Designing a minibinder for an archaeal K Homology domain-containing protein

Target sequence: MRVRRLRIPKERIGSVIGPDGEVKNRLEKETETEIDLDSETGEVIVKSSEEKPLQALAACDIIKAVGRGFSPEHAFNLLDDDMYLEVIDITRYTGGSEKAKSRLKGRVIGRGGRTRQAIEENAEVFVSIYGKSIAIIGGPERLQIAREAIAMLLDGAPHSAVYKFLEQKRRELKKRPDLWKK

Starting binder: MSEYEEELRRYIRKALWRFASKLLQKDPNSTEPKKVAKKARKVMKSGSEKEMLKFLDALVDMVDAIDE

Predicted structure:
């Protein structure tokens, strides 16, 4: 029996369980794991067989993503080959101020979600803004583009500069093969 | 079994990505991601399944130990 332990915000445990336990049941089925959750502490214990040692890691990836605010549907993309999770710590840019954190999160979201949507569409990633972090799910080259766009926003760059960057990088992705795949 | 070995390599690459991301956020000048990447390439190229899994487990522990 392989066992992995992780902790997520306790208010996200409900999202890992889902309505009538549907998300937890699906997660256990698709990763062939047994998952124990403690809604009071946010502790999660993931168990898999010794014959399938990677399955606990797969489940942990998805649970971490849900803990960073992703819907289970988006988090399940982490089962796909070459899909990665990256977490950006906003407090690195603010020193921990709640007002500064809220303001920077607002810059990344944008009016009506417009900025987050532009990042997702142009870089072909999923973005979640939750707590002290901004999390990204996508392929490695696409993640680098999204990370740079988000860093520009957190550093105070004008949104027009960010959109121009995203459009240029989108065009470059279409022209160039993935170097690490060659 | 070559399918399992490729799965191990995929998880090593994922863990390496997270290690680099977390560490470079805290220390942009760190050379540790490059050093760990060299070790990862060696174990993925010539290591047994047991060696790859042991490396992966250690790498995941390193990633979890880095403060957010």
């Amino acid at each position: 029996m392989r066992v992995r332990r992780l902790r997520i915000p306790k208010e996200r445990i409900g999202s890992v369980i889902g309505p009538d336990g549907e998300v937890k049941n699906r997660l256990e089925k698709e990763t062939e794991t047994e998952i124990d959750l403690d809604s009071e502490t946010g502790e999660v214990i993931v168990k898999s067989s010794e014959e399938k040692p990677l399955q606990a890691l797969a489940a942990c990836d998805i649970i971490k993503a849900v803990g960073r605010g992703f819907s289970p549907e988006h988090a399940f993309n982490l089962l796909d080959d070459d899909m990665y999770l990256e977490v950006i710590d906003i407090t690195r840019y603010t020193g921990g101020s709640e007002k500064a954190k809220s303001r920077l999160k607002g810059r990344v979201i944008g009016r009506g979600g417009r900025t987050r949507q532009a990042i997702e569409e142009n870089a072909e990633v999923f973005v979640s803004i939750y707590g002290k972090s901004i999390a990204i799910i996508g392929g490695p080259e696409r993640l680098q583009i999204a990370r740079e766009a988000i860093a520009m926003l957190l550093d105070g760059a004008p949104h027009s500069a960010v959109y121009k960057f995203l459009e240029q990088k989108r065009r470059e992705l279409k022209k160039r093969p993935d170097l690490w795949k060659k | 079994m070559s399918e399992y070995e490729e799965e191990l390599r995929r998880y090593i690459r994922k863990a390496l990505w997270r290690f680099a991301s977390k560490l470079l956020q805290k220390d942009p000048n760190s050379t540790e991601p490059k050093k760990v990447a060299k070790k990862a390439r060696k174990v993925m190229k010539s290591g047994s399944e047991k060696e790859m899994l042991k490396f992966l487990d250690a790498l995941v522990d390193m990633v979890d130990a880095i403060d957010e």

All structures and effects on binding here are computed predictions, with nothing measured in the lab.

Should we worry that Lys14→Val/Trp17→Asp/Asp57→Trp might wreck the starting binder's predicted binding?

Result: Yes, it is predicted to worsen greatly. No reliable pose emerges. Originally, Lys14 hydrogen-bonds to the target's backbone, Trp17 rests against target Tyr84 and Leu143, and Asp57 forms salt bridges with target Arg2 and Arg4. Any of these losses could matter. The starting binder remains the working design.

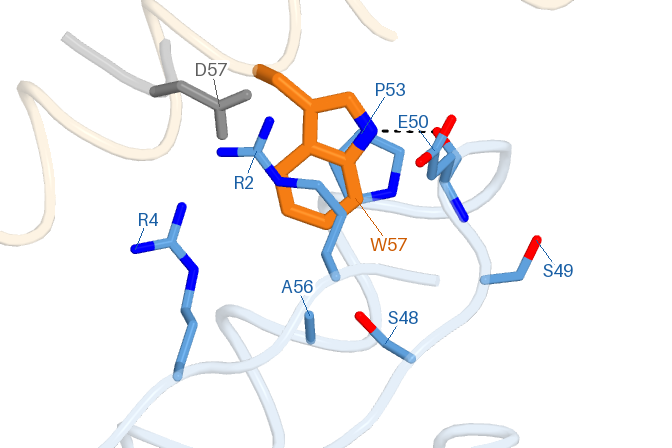
Asp57→Trp near target Arg2 and Arg4, with the old side chain gray, the new one orange and target residues blue. Here and below, any dashes link polar atoms that lie close in one sampled model; some don't hold up in repeat predictions, and the text doesn't count them.

Is predicted binding stronger or weaker with Tyr11→Ile/Ser21→Leu/Gln25→Lys?

Result: Much weaker. Again the binder's placement is uncertain. These first-helix substitutions remove Tyr11's ring from target Leu54 and Leu57, Ser21's hydroxyl from target Glu86, and Gln25's amide from the target backbone at Val87 and Asp89. Their effects cannot be separated.

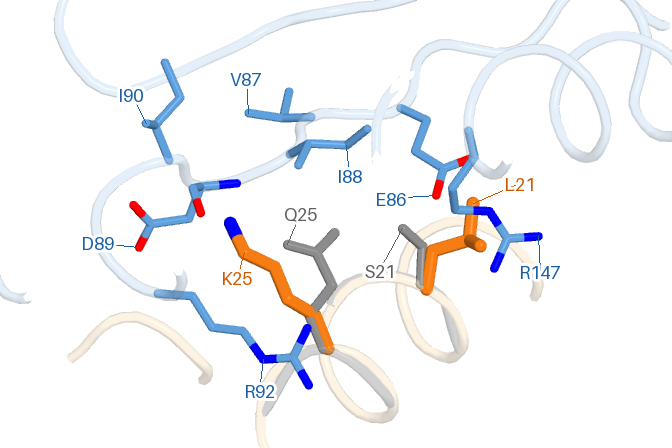
Gln25→Lys and Ser21→Leu, overlaid on the earlier pose, near target Glu86, Val87 and Asp89.

Does Ser21→Thr damage predicted binding?

Result: It does; modelled binding suffers. Threonine still touches target Glu86 but loses serine's hydrogen bond to it. The added methyl group may keep the hydroxyl from pointing the right way.

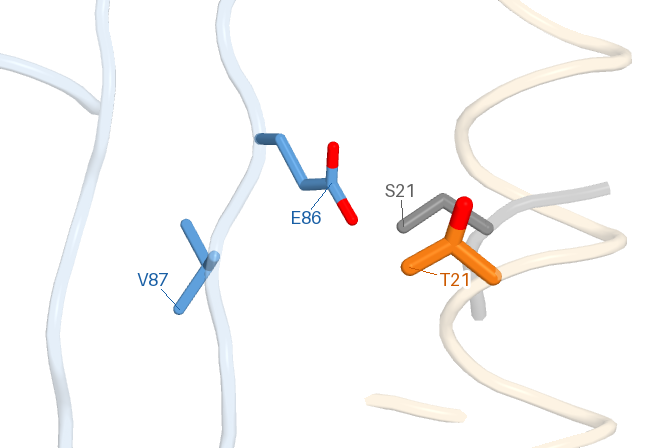
Ser21→Thr beside target Glu86 and Val87.

If the working design acquires Leu53→Thr, which way would predicted binding move?

Result: Downward, most likely. Leu53, on the binder's third helix, lies against target Pro53. Threonine is shorter, more polar and less suited to helices, but without a dependable pose for this variant the cause stays open.

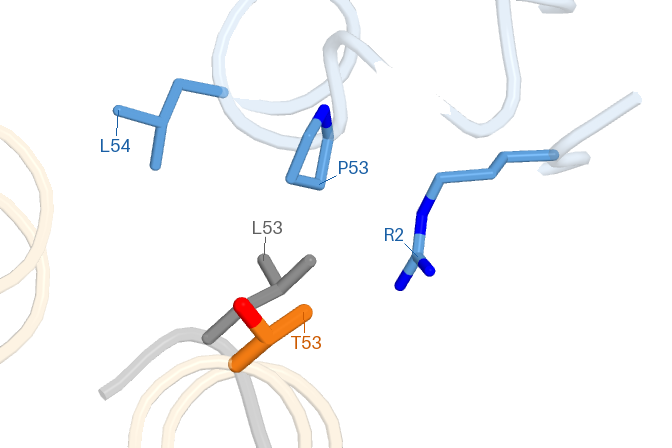
Leu53→Thr near target Arg2, Pro53 and Leu54.

After Lys14→Tyr/Trp17→Val/Glu68→Tyr, how well is the binder expected to bind?

Result: Probably less well than before. Tyr14 stays against target Tyr84 but trades lysine's hydrogen bonds to the target backbone at Leu78 and Met83 for one at Leu85. Val17 has no lasting contact with the patch tryptophan covered. At the binder's tip, Tyr68 newly reaches target Arg68 and Lys132, apparently without making up the difference.

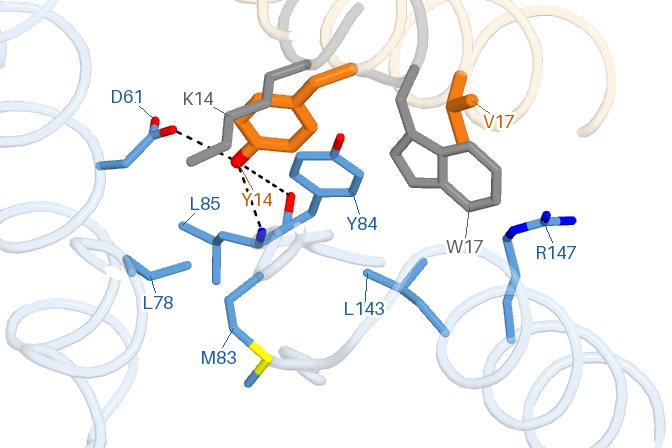
Lys14→Tyr and Trp17→Val near target Leu78, Met83, Tyr84 and Leu143.

Does Tyr11→Ala/Trp17→Phe/Asp67→Glu make the binder stick better in the prediction?

Result: Yes, predicted binding improves. Ala11 touches target Pro53 and Leu54, giving up tyrosine's reach to Leu57 and Ala58. Phe17 keeps an aromatic ring against target Tyr84 and Leu143. Glu67, longer than aspartate, gains a salt bridge to target Lys64, and binder Tyr4 now meets target Glu50 and Glu51. No single substitution can be credited, and all three enter the working design.

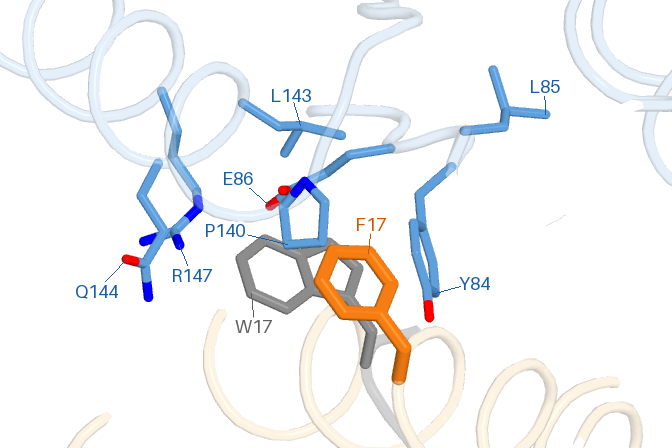
Trp17→Phe near target Tyr84, Pro140 and Leu143.

Is there reason to fear that Lys14→Trp harms predicted binding?

Result: Yes, it is predicted to worsen. Tryptophan lies against target Leu54, Leu57, Asp61 and Tyr84, but lysine's hydrogen bonds to the target backbone at Leu78, Asp80 and Met83 disappear. This site seems to prefer a flexible, charged donor to extra bulk.

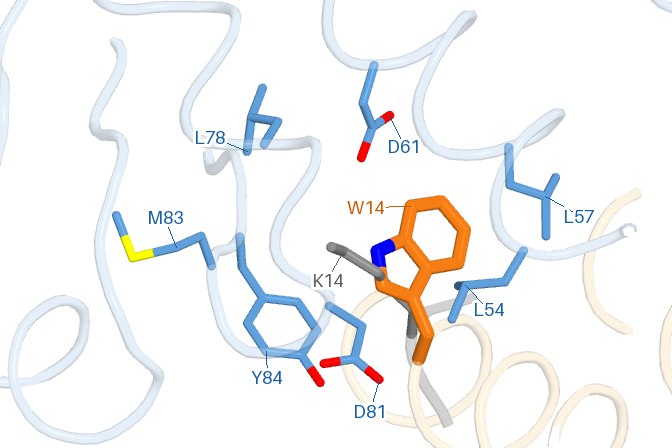
Lys14→Trp among target Leu57, Leu78, Met83 and Tyr84.

Which word fits the Glu7→Val variant's predicted binding: stronger or weaker?

Result: Neither; about equal. Valine keeps contact with target Pro53 and Leu54, while dropping glutamate's contact with Lys52 and its hydrogen bond to Leu54's backbone. That bond appears dispensable, but the working design keeps Glu7.

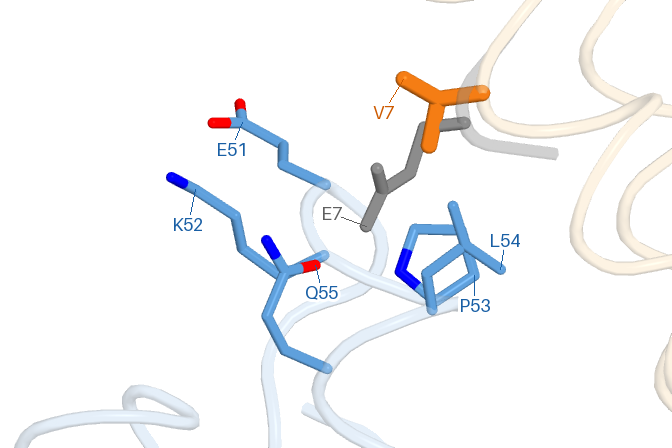
Glu7→Val beside target Lys52, Pro53 and Leu54.

Is computed binding damaged by Asp57→Gln?

Result: It is; computed binding declines. Aspartate on the binder's third helix pairs with target Arg2 and Arg4, whereas neutral glutamine only grazes target Arg2 and Glu50. Binder Asp61 picks up a salt bridge to Arg2, yet the charge at position 57 still seems to matter.

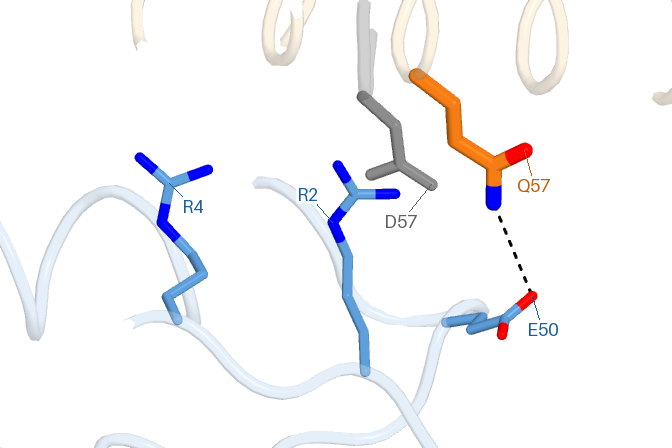
Asp57→Gln near target Arg2, Arg4 and Glu50.

Suppose the working design takes on Ala11→Met: where would predicted binding go?

Result: Most likely far downward. Methionine touches target Leu54 but loses alanine's contact with Pro53. The binder shifts, and its Tyr4 leaves target Glu50 and Glu51. The longer side chain may disrupt this fit, although the starting design accommodated tyrosine here, so size alone is an incomplete explanation.

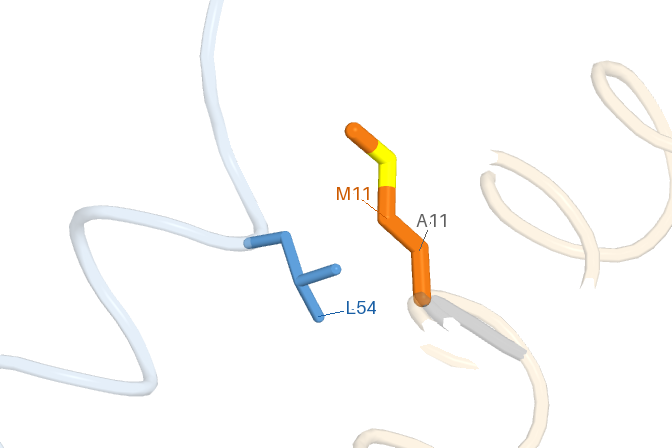
Ala11→Met by target Leu54, with the old binder overlaid on the new pose.

How well should the binder bind after Arg10→Ile?

Result: Far better than before, by prediction. Like arginine, isoleucine touches target Leu54 and Asp81, although it cannot keep the salt bridge to Asp81. Binder Lys14 gains a hydrogen bond to that residue's backbone. A compact hydrophobic side chain may suit Leu54 better and let the neighboring lysine settle. Ile10 joins the working design.

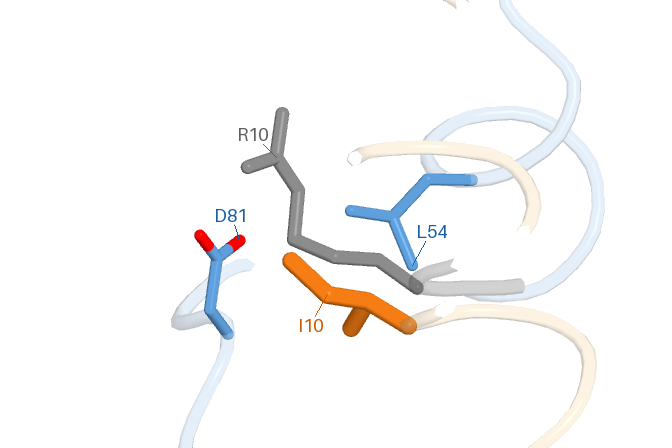
Arg10→Ile with target Leu54 and Asp81.

Would Gln25→Tyr give a tighter predicted hold on the target?

Result: No, it makes predicted binding much worse. The ring lies against target Ile88, Arg92 and Tyr93, and a hydrogen bond to the target backbone at Asp89 remains, but the one at Val87 goes. Binder Ser21 also loses its bond to target Glu86. Glutamine's amide, which can both donate and accept, probably matches this strand's edge better.

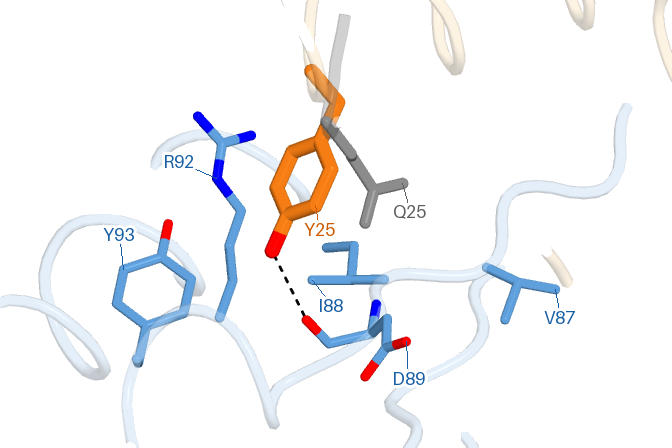
Gln25→Tyr near target Val87, Ile88, Asp89, Arg92 and Tyr93.

Should we be concerned about predicted binding with Leu8→Asn/Arg18→Leu/Leu53→Met?

Result: Yes, it is predicted to fall sharply. The variant cannot be placed with confidence. Beforehand, Leu8 touches target Pro53, Leu53 touches target Glu50, and Arg18 forms a salt bridge with target Asp61. Leucine at 18 removes a possible repulsion from target Lys64 but also that bridge. Which substitution matters most is unresolved.

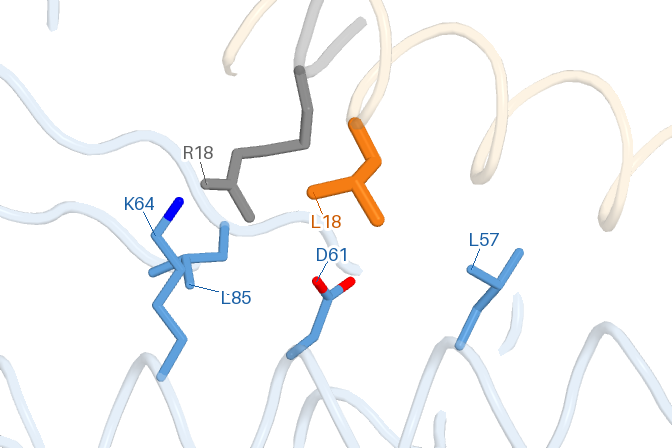
Arg18→Leu near target Leu57, Asp61 and Lys64.

Stronger or weaker: what is the prediction for Tyr4→Asn/Leu53→Lys/Asp61→Asn?

Result: Much weaker. Tyr4's contacts with target Glu50, Glu51 and Pro53 vanish, as does Leu53's with target Glu50. Binder Asn61 hydrogen-bonds to target Arg2 in place of aspartate's salt bridge to target Arg4. The binder shifts, and the losses of packing and charge may both contribute.

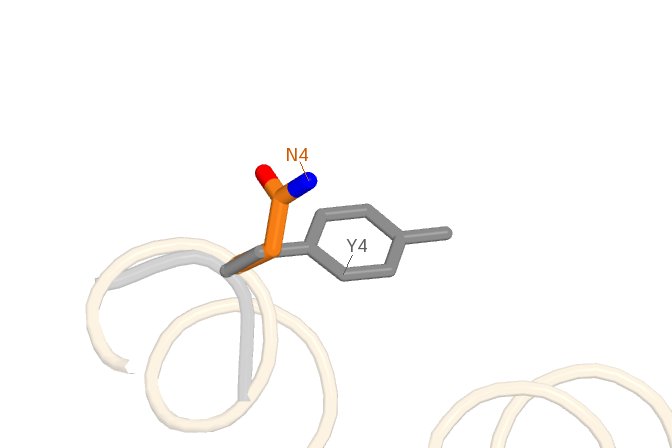
Tyr4→Asn, with the old binder overlaid on the new pose and no target residue close enough to draw.

Does Glu6→Arg harm modelled binding?

Result: It doesn't; modelled binding improves. Glutamate here on the first helix has no lasting target contact, while arginine forms a salt bridge with target Asp81. This plausibly restores the charge pairing that position 10 gave up, while leaving Ile10 in place. The working design adopts Arg6.

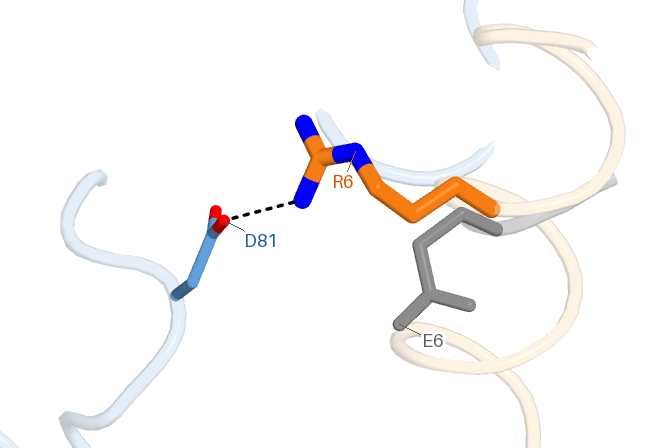
Glu6→Arg with target Asp81.

If the working design gains Gln25→Leu, which direction would predicted binding take?

Result: Steeply downward, most likely. Leucine touches target Ile88, but the hydrogen bonds to target Val87, Asp89 and Arg92 all go. As with tyrosine, hydrophobic contact seems a poor replacement for the amide.

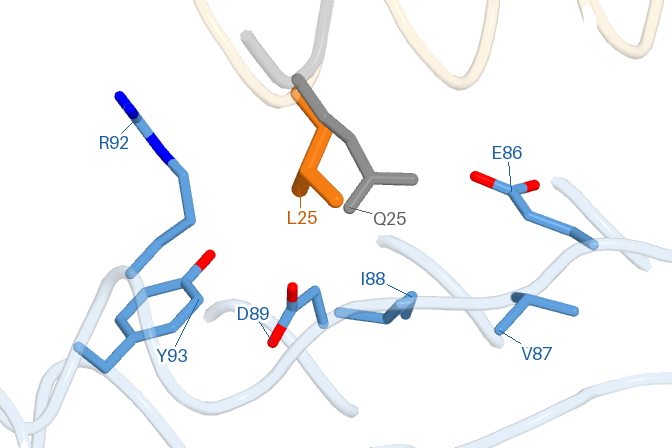
Gln25→Leu near target Val87, Ile88, Asp89 and Arg92.

After Leu56→Asn, how good is the predicted binding?

Result: Probably far poorer than before. Leucine only brushes target Arg2 and Pro53, and asparagine only brushes target Leu54 and Leu57, so direct contacts explain little. Binder Tyr4 loses its hold on target Glu50 and Glu51, suggesting that Leu56 may help position the binder's helices.

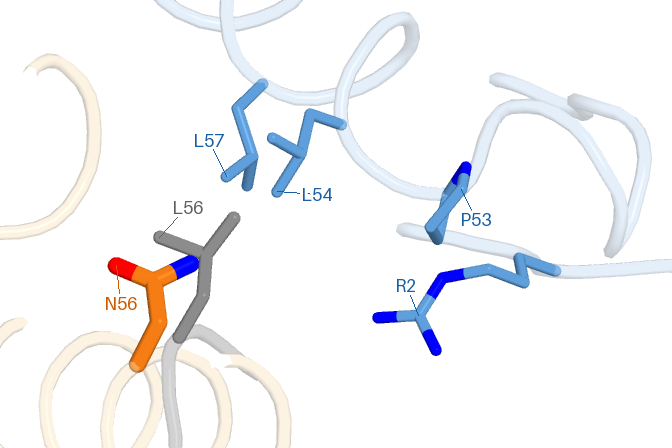
Leu56→Asn near target Arg2, Pro53, Leu54 and Leu57.

The best design carries Glu6→Arg/Arg10→Ile/Tyr11→Ala/Trp17→Phe/Asp67→Glu. It is predicted to bind far better than the starting binder, with a confidently modelled interface.

Final binder: MSEYERELRIAIRKALFRFASKLLQKDPNSTEPKKVAKKARKVMKSGSEKEMLKFLDALVDMVDAIEE

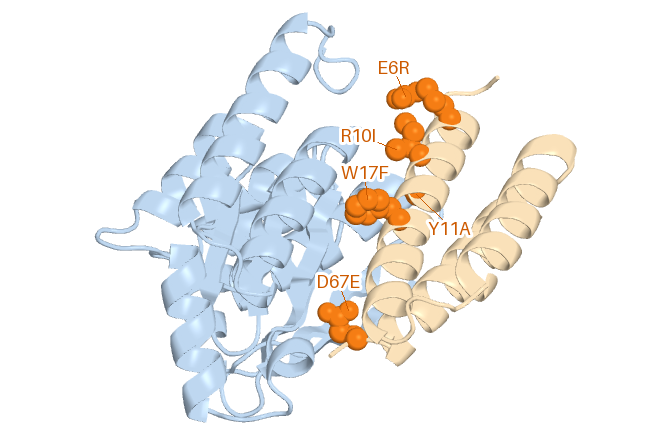
The final complex, with the target pale blue, the binder pale orange and side chains that differ from the start as orange spheres.

Along the binder's first helix, the predictions favor Ile10 against target Leu54, Arg6 paired with target Asp81, Lys14 bonding to the target backbone around Asp80 to Met83, and Ser21 and Gln25 bonding to the target strand from Glu86 to Asp89. On the third helix, they favor acidic Asp57 facing target Arg2 and Arg4, and leucines at 53 and 56.

Evidence is less direct for small Ala11, aromatic Phe17 against target Tyr84, and Glu67 by target Lys64, which arrived together. The same caution applies to Tyr4, Leu8, Arg18 and Asp61 of the binder, changed only in combinations. Position 7 tolerates valine.

The predictions argue against replacing the hydrogen-bonding residues at 14 and 25 with hydrophobic bulk, using threonine at 21 or methionine at 11, neutralizing Asp57, or putting small polar residues at 53 or 56.